Designing a minibinder against a flavin reductase-like protein

The target is a flavin reductase-like domain-containing protein from Candidatus Marinimicrobia, and the sequence used may cover just one of its domains.

Target sequence: MSLDQAAKKHALRLLHYNVVVVTAGTGEEIIGATVTFFMQSSMDPPLITMAIKADSRLYETLQKSRYFVANLVSRNDQKFASEFFKPRYLINHQMGQFDATAHEKGGAILEAAPVWIGCPVRTIVEEGDHHLVIGEIETVTVTDESKKVMCLSETGWHYGA

The site is mostly loops, including the target's stretches from Phe85 to Gln97 and from Trp157 to Tyr159, with some helix and strand residues alongside. The binder is a helical protein of 89 residues.

Starting binder: GRSILRGQKRAFEENLDGSDSQAKDYGVSPEEEREIDLDFLSALRKQTQDLLAELRANRADYEPEEAAAMDRELQELLKQIQAQKDALQ

In silico complex, binder last:
């Protein structure tokens, strides 16, 4: 019995997805990209699980550096999210047109983010075309408590399915 | 310096390459994708112009031949960025 592709697409597009700019790497290899397969997966220990495209430069970098910074995207900041639909490197305190600062353990903090979360990678599960990267929540910084964060469905975009 | 110039060139080349782009996977319209690319190229042009201006203002900090080579490379990069912007418009 084969999978009904139209039904699968419809069902998976009904789900709600986060929008996060994930950064990783050190030095000239600090890279960032937008990620939507992103969730809390444990309360104790506090874990984030994300699914990262296995043939992406972000994934290659995550495998090496084993640390990421998750930069949350404000509700109406579609330019922040879309800037990172292509991988961007940290160059002279900017990633694309966005101000950024290298994080001491890897990745970068995007000034546009109202919240950023620093995570050492604990486990990578190599399944499917988006491998699961499990990180422990080590540091949480809230820089603007007034901001609501973006949900993919609010943008008119979709991902996956 | 030379490392920042290398970064600017890398940024241009990788944006042009598009092999790691997720835009169509997000369902972005051709017009919206074009707008995103133009915005990025405009910012890159400004950053590259600022770098060239800084080089020219601080030439004494560089060997003359190095400064001349960097000046030529930055001017060539600005030309390439503009050509790509023209191609998208």
């Amino acid at each position: 019995m084969s999978l009904d592709q139209a039904a699968k697409k419809h069902a998976l597009r009904l789900l709600h997805y986060n929008v996060v700019v994930v950064t990783a790497g050190t030095g000239e290899e600090i890279i960032g990209a937008t990620v939507t397969f992103f969730m809390q997966s444990s309360m104790d220990p506090p874990l984030i699980t994300m699914a990262i495209k296995a043939d992406s430069r972000l994934y290659e970098t995550l495998q090496k550096s084993r640390y990421f910074v998750a930069n949350l995207v404000s509700r109406n900041d579609q330019k922040f999210a879309s800037e990172f639909f292509k991988p961007r490197y940290l160059i002279n305190h900017q990633m694309g047109q966005f101000d950024a600062t290298a994080h001491e353990k890897g990745g970068a903090i995007l000034e546009a983010a109202p919240v950023w979360i620093g995570c050492p990678v604990r486990t990578i599960v190599e399944e499917g075309d988006h491998h699961l990267v499990i990180g422990e929540i080590e540091t949480v910084t809230v820089t603007d408590e007034s901001k609501k964060v973006m949900c993919l469905s609010e943008t008119g975009w979709h991902y996956g399915a | 310096g030379r490392s920042i110039l290398r970064g600017q060139k890398r940024a241009f080349e990788e944006n042009l390459d598009g092999s790691d782009s997720q835009a169509k996977d997000y369902g972005v319209s051709p017009e919206e994708e074009r707008e995103i690319d133009l915005d990025f190229l405009s910012a890159l042009r400004k950053q590259t112009q600022d770098l060239l201006a800084e080089l020219r203002a601080n030439r004494a900090d560089y060997e003359p031949e190095e400064a001349a080579a960097m000046d030529r490379e930055l001017q060539e990069l600005l030309k390439q960025i503009q050509a790509q912007k023209d191609a998208l418009q």

Every structure and binding effect described here is computed, not measured. Each mutant is built from and compared with the reference, the best design so far, which is initially the starting binder.

1. For A23W with Y26E, the predicted binding verdict is strongly unfavorable. In the binder's second helix, Tyr26 lies against the target's Thr36, Phe85, Leu152, Trp157 and Tyr159. Glu26 leaves this largely hydrophobic patch for salt bridges with target Lys9 and Arg13. The new Trp23 covers much of the patch, which alanine hardly reached, but apparently cannot compensate.

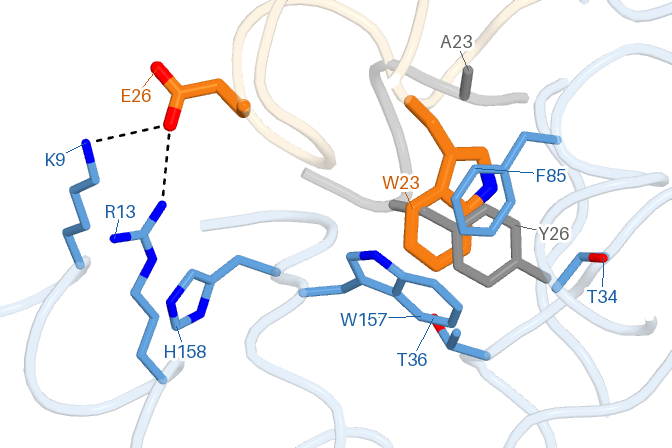
Y26E and A23W near target Thr36, Phe85 and Trp157, with the old binder overlaid on the new pose, old side chains gray, new ones orange and target residues blue. Only one of the repeated predictions is pictured each time, with dashes for its possible hydrogen bonds; the description keeps to bonds found in a majority of the models.

2. The F40E, Q47M mutant is predicted to bind far less tightly than the reference. In the third helix, Phe40 rests against the target's Arg88 and Gly96, whereas Glu40 forms salt bridges with Lys86 and Arg88. Met47 trades hydrogen bonds to target Gln94 and Gly96 for packing against Ile91 and Gln94. Exposed salt bridges may repay little of the lost contact, but either edit could be responsible.

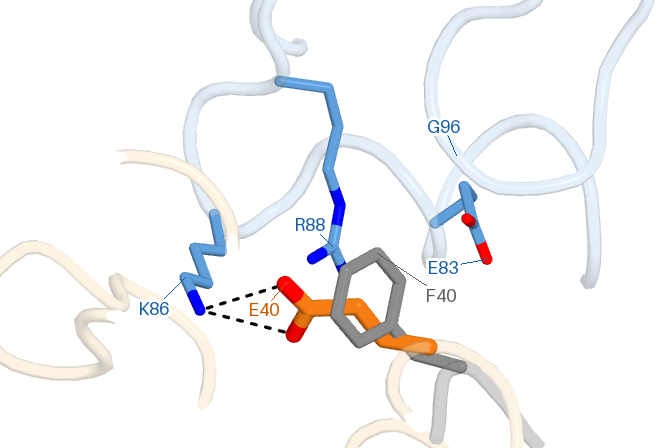
F40E beside target Lys86, Arg88 and Gly96.

3. According to the model, Y26N likely diminishes binding a great deal. Asn26 keeps the backbone hydrogen bond to target His158 and still touches Phe85 and Tyr159, but loses Thr36, Leu152 and Trp157. This lone edit suggests that a small polar side chain cannot fill the ring's place.

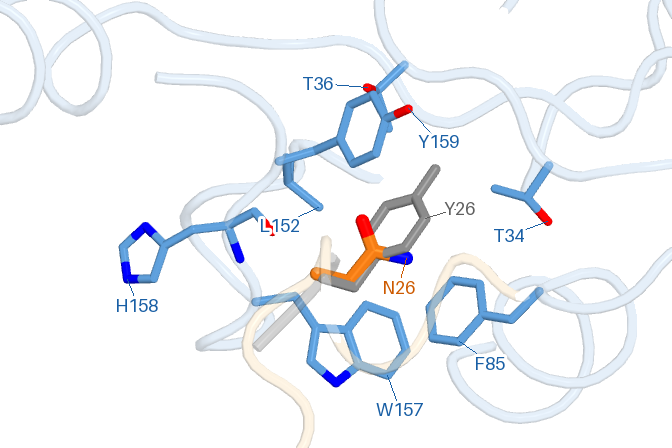
Y26N among target Thr36, Phe85, Leu152, Trp157 and Tyr159.

4. With E32P and D39Q in place, predicted binding falls sharply. In the reference's third helix, Glu32 hydrogen-bonds to target Trp157 and Asp39 pairs with Lys79. Proline can strain a helix, and glutamine lacks the charge for a salt bridge. The mutant cannot be placed reliably on the target, however, so neither explanation can be checked.

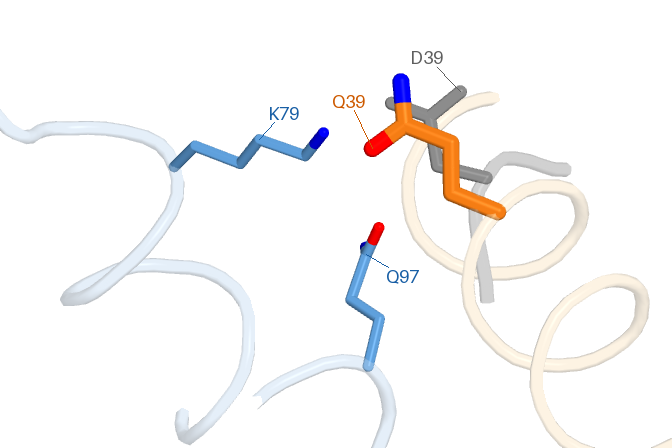
D39Q with target Lys79 and Gln97.

5. Adding R10A and V28F is expected to make binding weaker. The first helix's Arg10 hydrogen-bonds to the backbone of target Glu28, pairs with Glu29 and leans on Tyr89, while alanine holds no lasting contact. In a binder loop, Phe28 adds target Trp157 to valine's contact with Phe85. The binder also moves on the target, making the cause hard to assign.

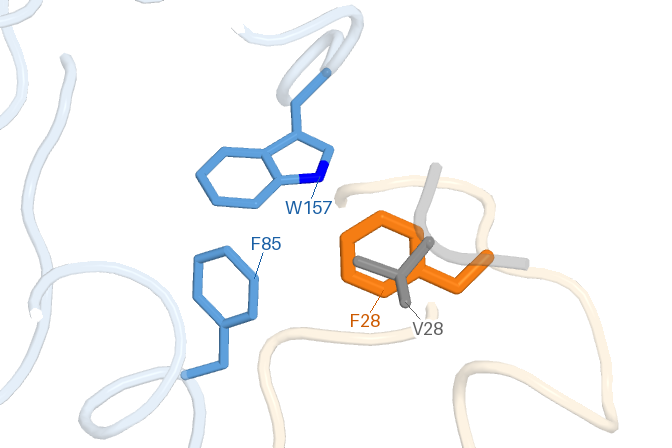
V28F beside target Phe85 and Trp157.

6. N15Q with A43H seems, in the model, to diminish affinity. The first helix's Asn15 hydrogen-bonds to target Lys86 and Arg88, but the longer Gln15 engages Tyr89 instead, and the contacts of binder Ile4 and Arg6 disappear. His43 meets target Gln97 just as alanine does. The rearranged first helix is a plausible cause, though the edits are not separated.

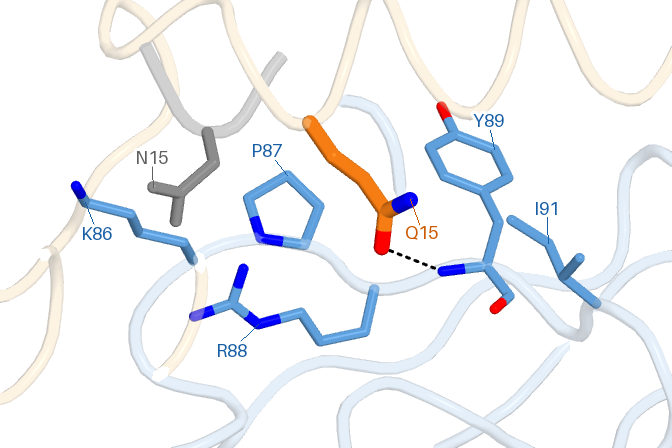
N15Q near target Lys86, Arg88 and Tyr89.

7. Looking at V28S, the computed binding verdict is unfavorable. Valine sits against target Phe85, while serine only grazes Phe85 and Trp157, and binder Glu32 loses its hydrogen bond to Trp157. These aromatic rings probably need a nonpolar neighbor.

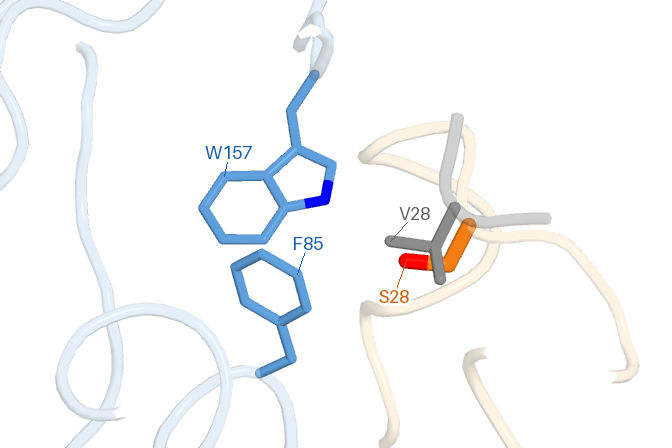
V28S beside target Phe85 and Trp157.

8. The G7P mutant is predicted to bind less tightly than the reference. Pro7 makes fuller contact with target Ile91 than glycine does, but binder Ile4 loses Asn92. Proline lacks a backbone amide hydrogen and may distort this first helix.

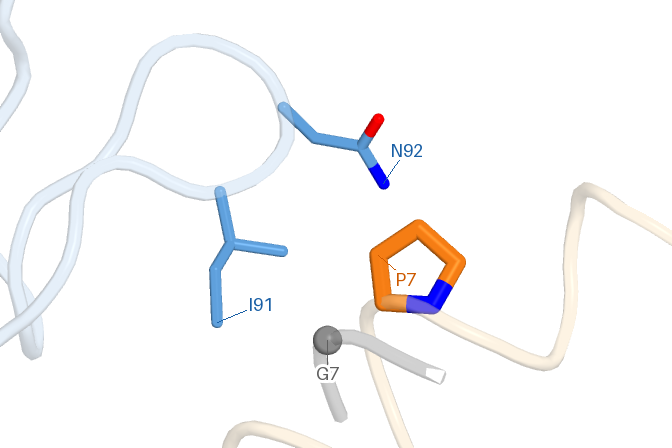
G7P near target Ile91 and Asn92.

9. From what the model says, R10I with G27H likely diminishes binding. Ile10 keeps none of arginine's contacts with target Glu28, Glu29 and Tyr89. In the binder's loop, His27 settles against target His158, which glycine merely brushes, while binder Tyr26 loses Trp157. Either change could account for the decline.

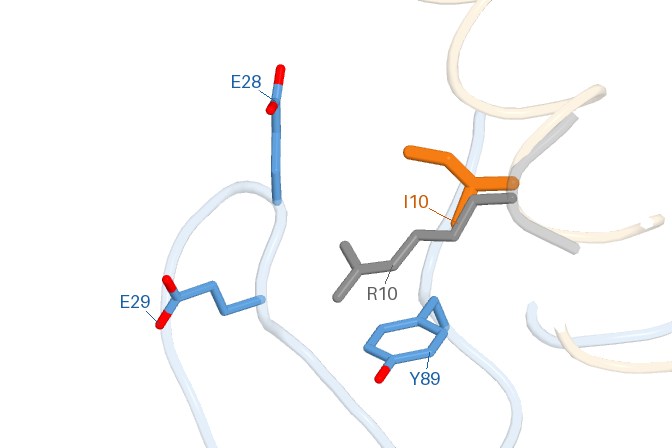
R10I with target Glu28, Glu29 and Tyr89.

10. With E14P in place, predicted binding stays about level. Glu14, in the first helix, pairs with target Arg57 and touches Tyr89, whereas Pro14 rests on Pro87. Binder Asn15 loses its hydrogen bonds, but binder Gln22 and Val28 gain contacts with target Phe85 and Trp157, respectively, perhaps offsetting the losses. The edit is not kept.

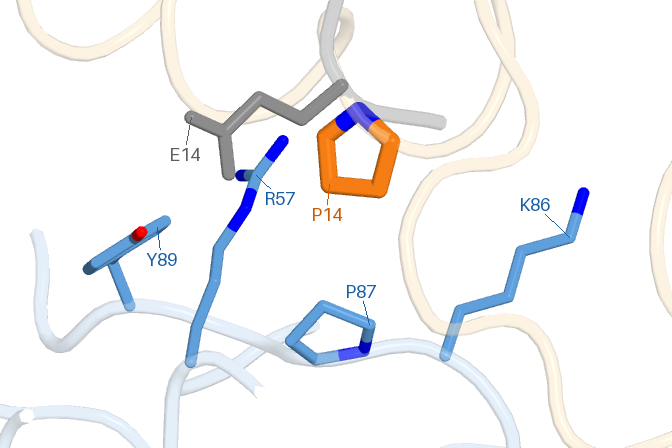
E14P near target Arg57, Pro87 and Tyr89.

11. Adding S21N and V28I is expected to make binding tighter. In the binder's loops, Asn21 touches target Lys86 as serine does, while Ile28 extends valine's contact with Phe85 to Trp157. Binder Asp17 also gains a salt bridge with target Arg57. Better hydrophobic filling is plausible, but Phe28 reaches both rings too, and neither edit is tested alone. This mutant becomes the reference.

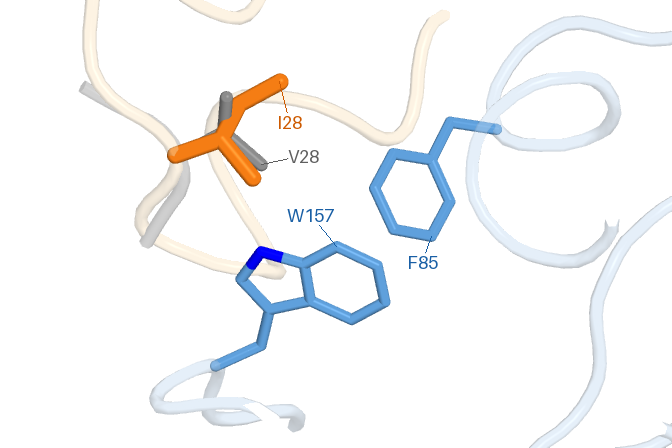
V28I beside target Phe85 and Trp157.

12. Q47R seems, by computation, to enhance affinity. Arg47 keeps glutamine's hydrogen bond to target Gln94 and gives up the one to Gly96, but also lies against Gln94, as its long side chain allows. Binder Ile4 and Gln8 gain hydrogen bonds to target Asn92, while binder Arg6 and Arg10 lose their salt bridges. The benefit may come from a closer fit along this target loop. The reference now carries S21N, V28I and Q47R.

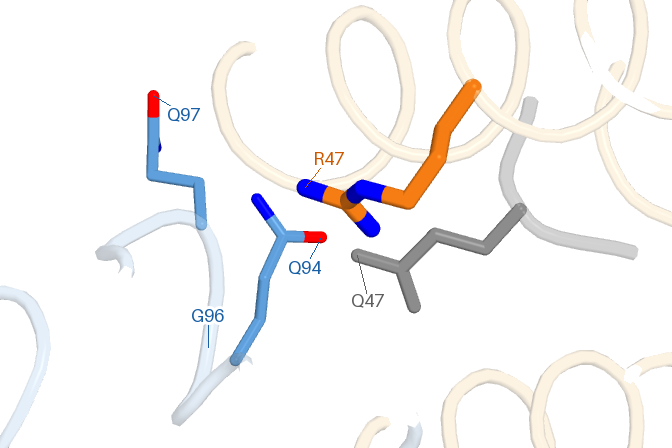
Q47R near target Gln94, Gly96 and Gln97.

13. For Y26Q, the predicted binding verdict is strongly unfavorable. Like asparagine, glutamine retains target Phe85, Tyr159 and the backbone bond to His158, but loses Thr36, Leu152 and Trp157. The hydrogen bond that Tyr26 makes to target Thr34 in this reference also goes. A longer amide appears no substitute for a broad ring.

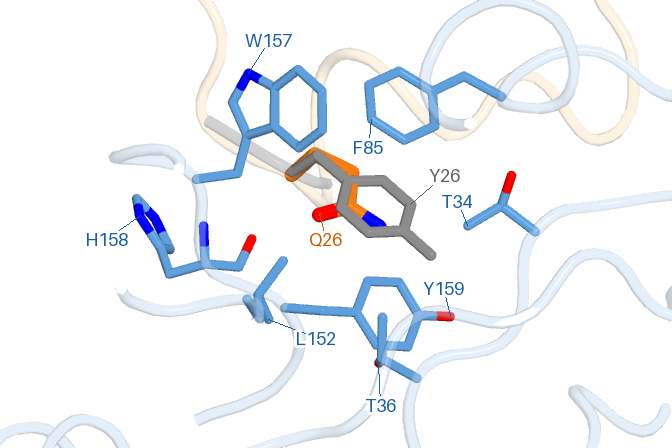
Y26Q among target Thr34, Thr36, Phe85, Leu152 and Trp157.

14. The D25S mutant is predicted to bind about as well as the reference. Both side chains touch target Tyr159 from the second helix, so the charge seems dispensable. Binder Tyr26 loses Trp157 without evident cost. The reference is unchanged.

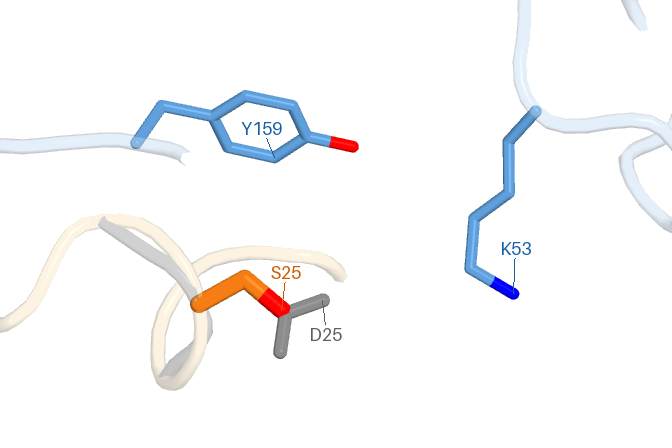
D25S near target Lys53 and Tyr159.

15. According to the model, Q22D with D25M likely has little effect on binding. In the second helix, Asp22 preserves glutamine's backbone hydrogen bond to target Phe85 and adds a salt bridge with Lys53. Met25 touches target Tyr159 as aspartate does. Neither contact inherited from the reference seems to need a particular side chain. The edits are not carried forward.

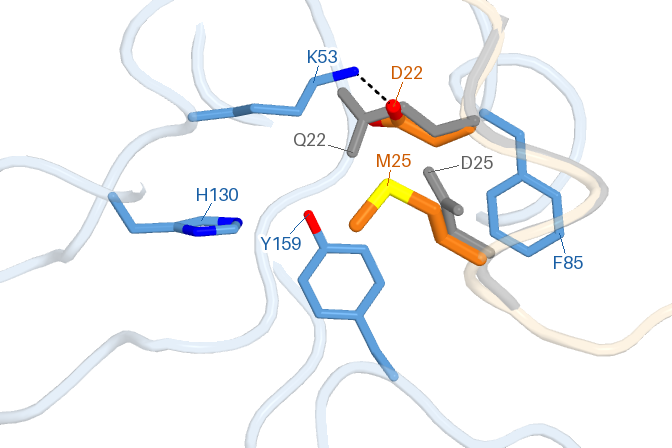
Q22D and D25M near target Lys53, Phe85 and Tyr159.

16. With Q8I and I36V in place, predicted binding falls. Ile8 cannot make glutamine's hydrogen bond to target Asn92 and only skims Ile91, and binder Ile4 loses its own bond to Asn92. In the third helix, the smaller Val36 still meets target Ser82. The lost hydrogen bonds offer one explanation, though valine may contribute.

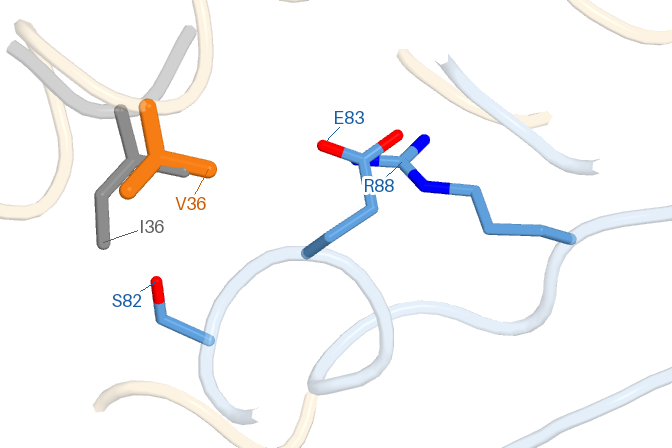
I36V near target Ser82, Glu83 and Arg88.

17. Adding R10E and Y26F is expected to make binding weaker. Glu10 loses arginine's contacts with target Glu28 and Tyr89, hardly reaches Ile91, and brings negative charge toward an acidic loop. Phe26 preserves most of tyrosine's packing but loses target Trp157 and, lacking the hydroxyl, the bond to Thr34. The decline is milder than with the amides at position 26, consistent with the ring mattering, but the hydroxyl's worth is not isolated.

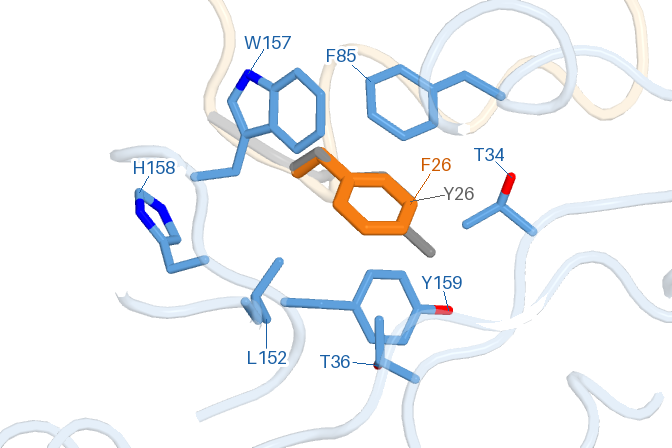
Y26F among target Thr34, Thr36, Phe85, Leu152 and Trp157.

18. R10A with G27P seems, in the model, to diminish affinity greatly. Ala10 gives up target Glu28, Tyr89 and Ile91. Pro27, like glycine, scarcely meets target His158, but neighboring binder Tyr26 loses Thr34 and Leu152. A stiffer loop may unseat the tyrosine, adding to any cost of removing arginine.

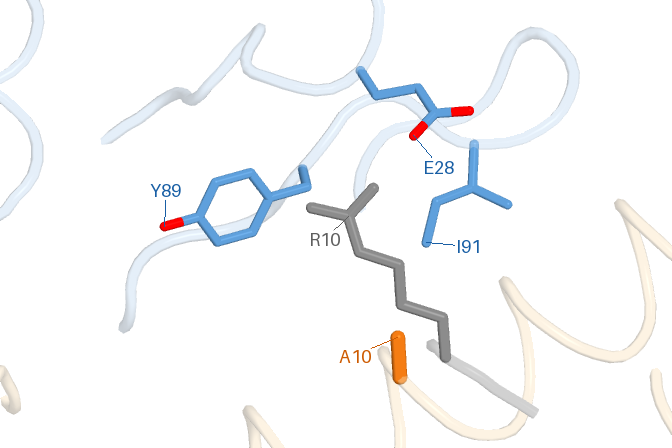
R10A with target Glu28, Tyr89 and Ile91.

The best design overall is mutant 12, carrying S21N, V28I and Q47R. It is predicted to bind far better than the starting binder, with a confidently modelled interface.

Final binder: GRSILRGQKRAFEENLDGSDNQAKDYGISPEEEREIDLDFLSALRKRTQDLLAELRANRADYEPEEAAAMDRELQELLKQIQAQKDALQ

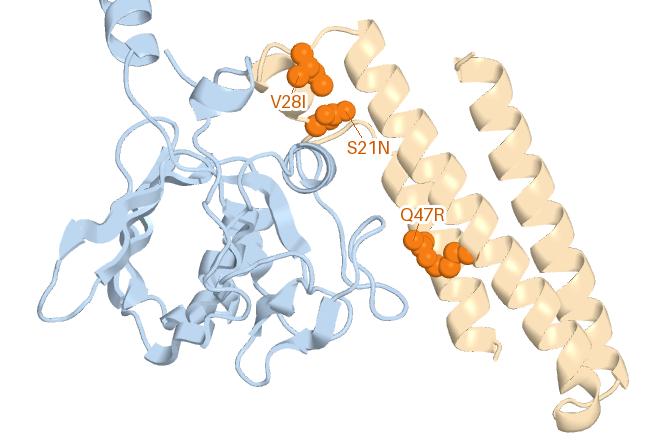
The whole final complex, with the target pale blue, the binder pale orange and the side chains that differ from the start as orange spheres.

The predictions favor, above all, filling the target's hydrophobic patch around Phe85, Leu152, Trp157 and Tyr159. That means an aromatic ring at binder position 26, with tyrosine the best tried, and a nonpolar side chain such as isoleucine at 28. Along the target's loop from Ile91 to Gln97, they favor arginine at binder position 47. Keeping binder Arg10, Gln8, Asn15, Phe40, Glu32 and Asp39 also looks prudent, although each is changed only alongside another edit. Binder positions 14, 22 and 25 appear more tolerant. The predictions argue against polar replacements for the ring at 26, serine at 28 and proline at 7, and less certainly proline at 27 or 32. They give no support for trading hydrophobic contact for new salt bridges.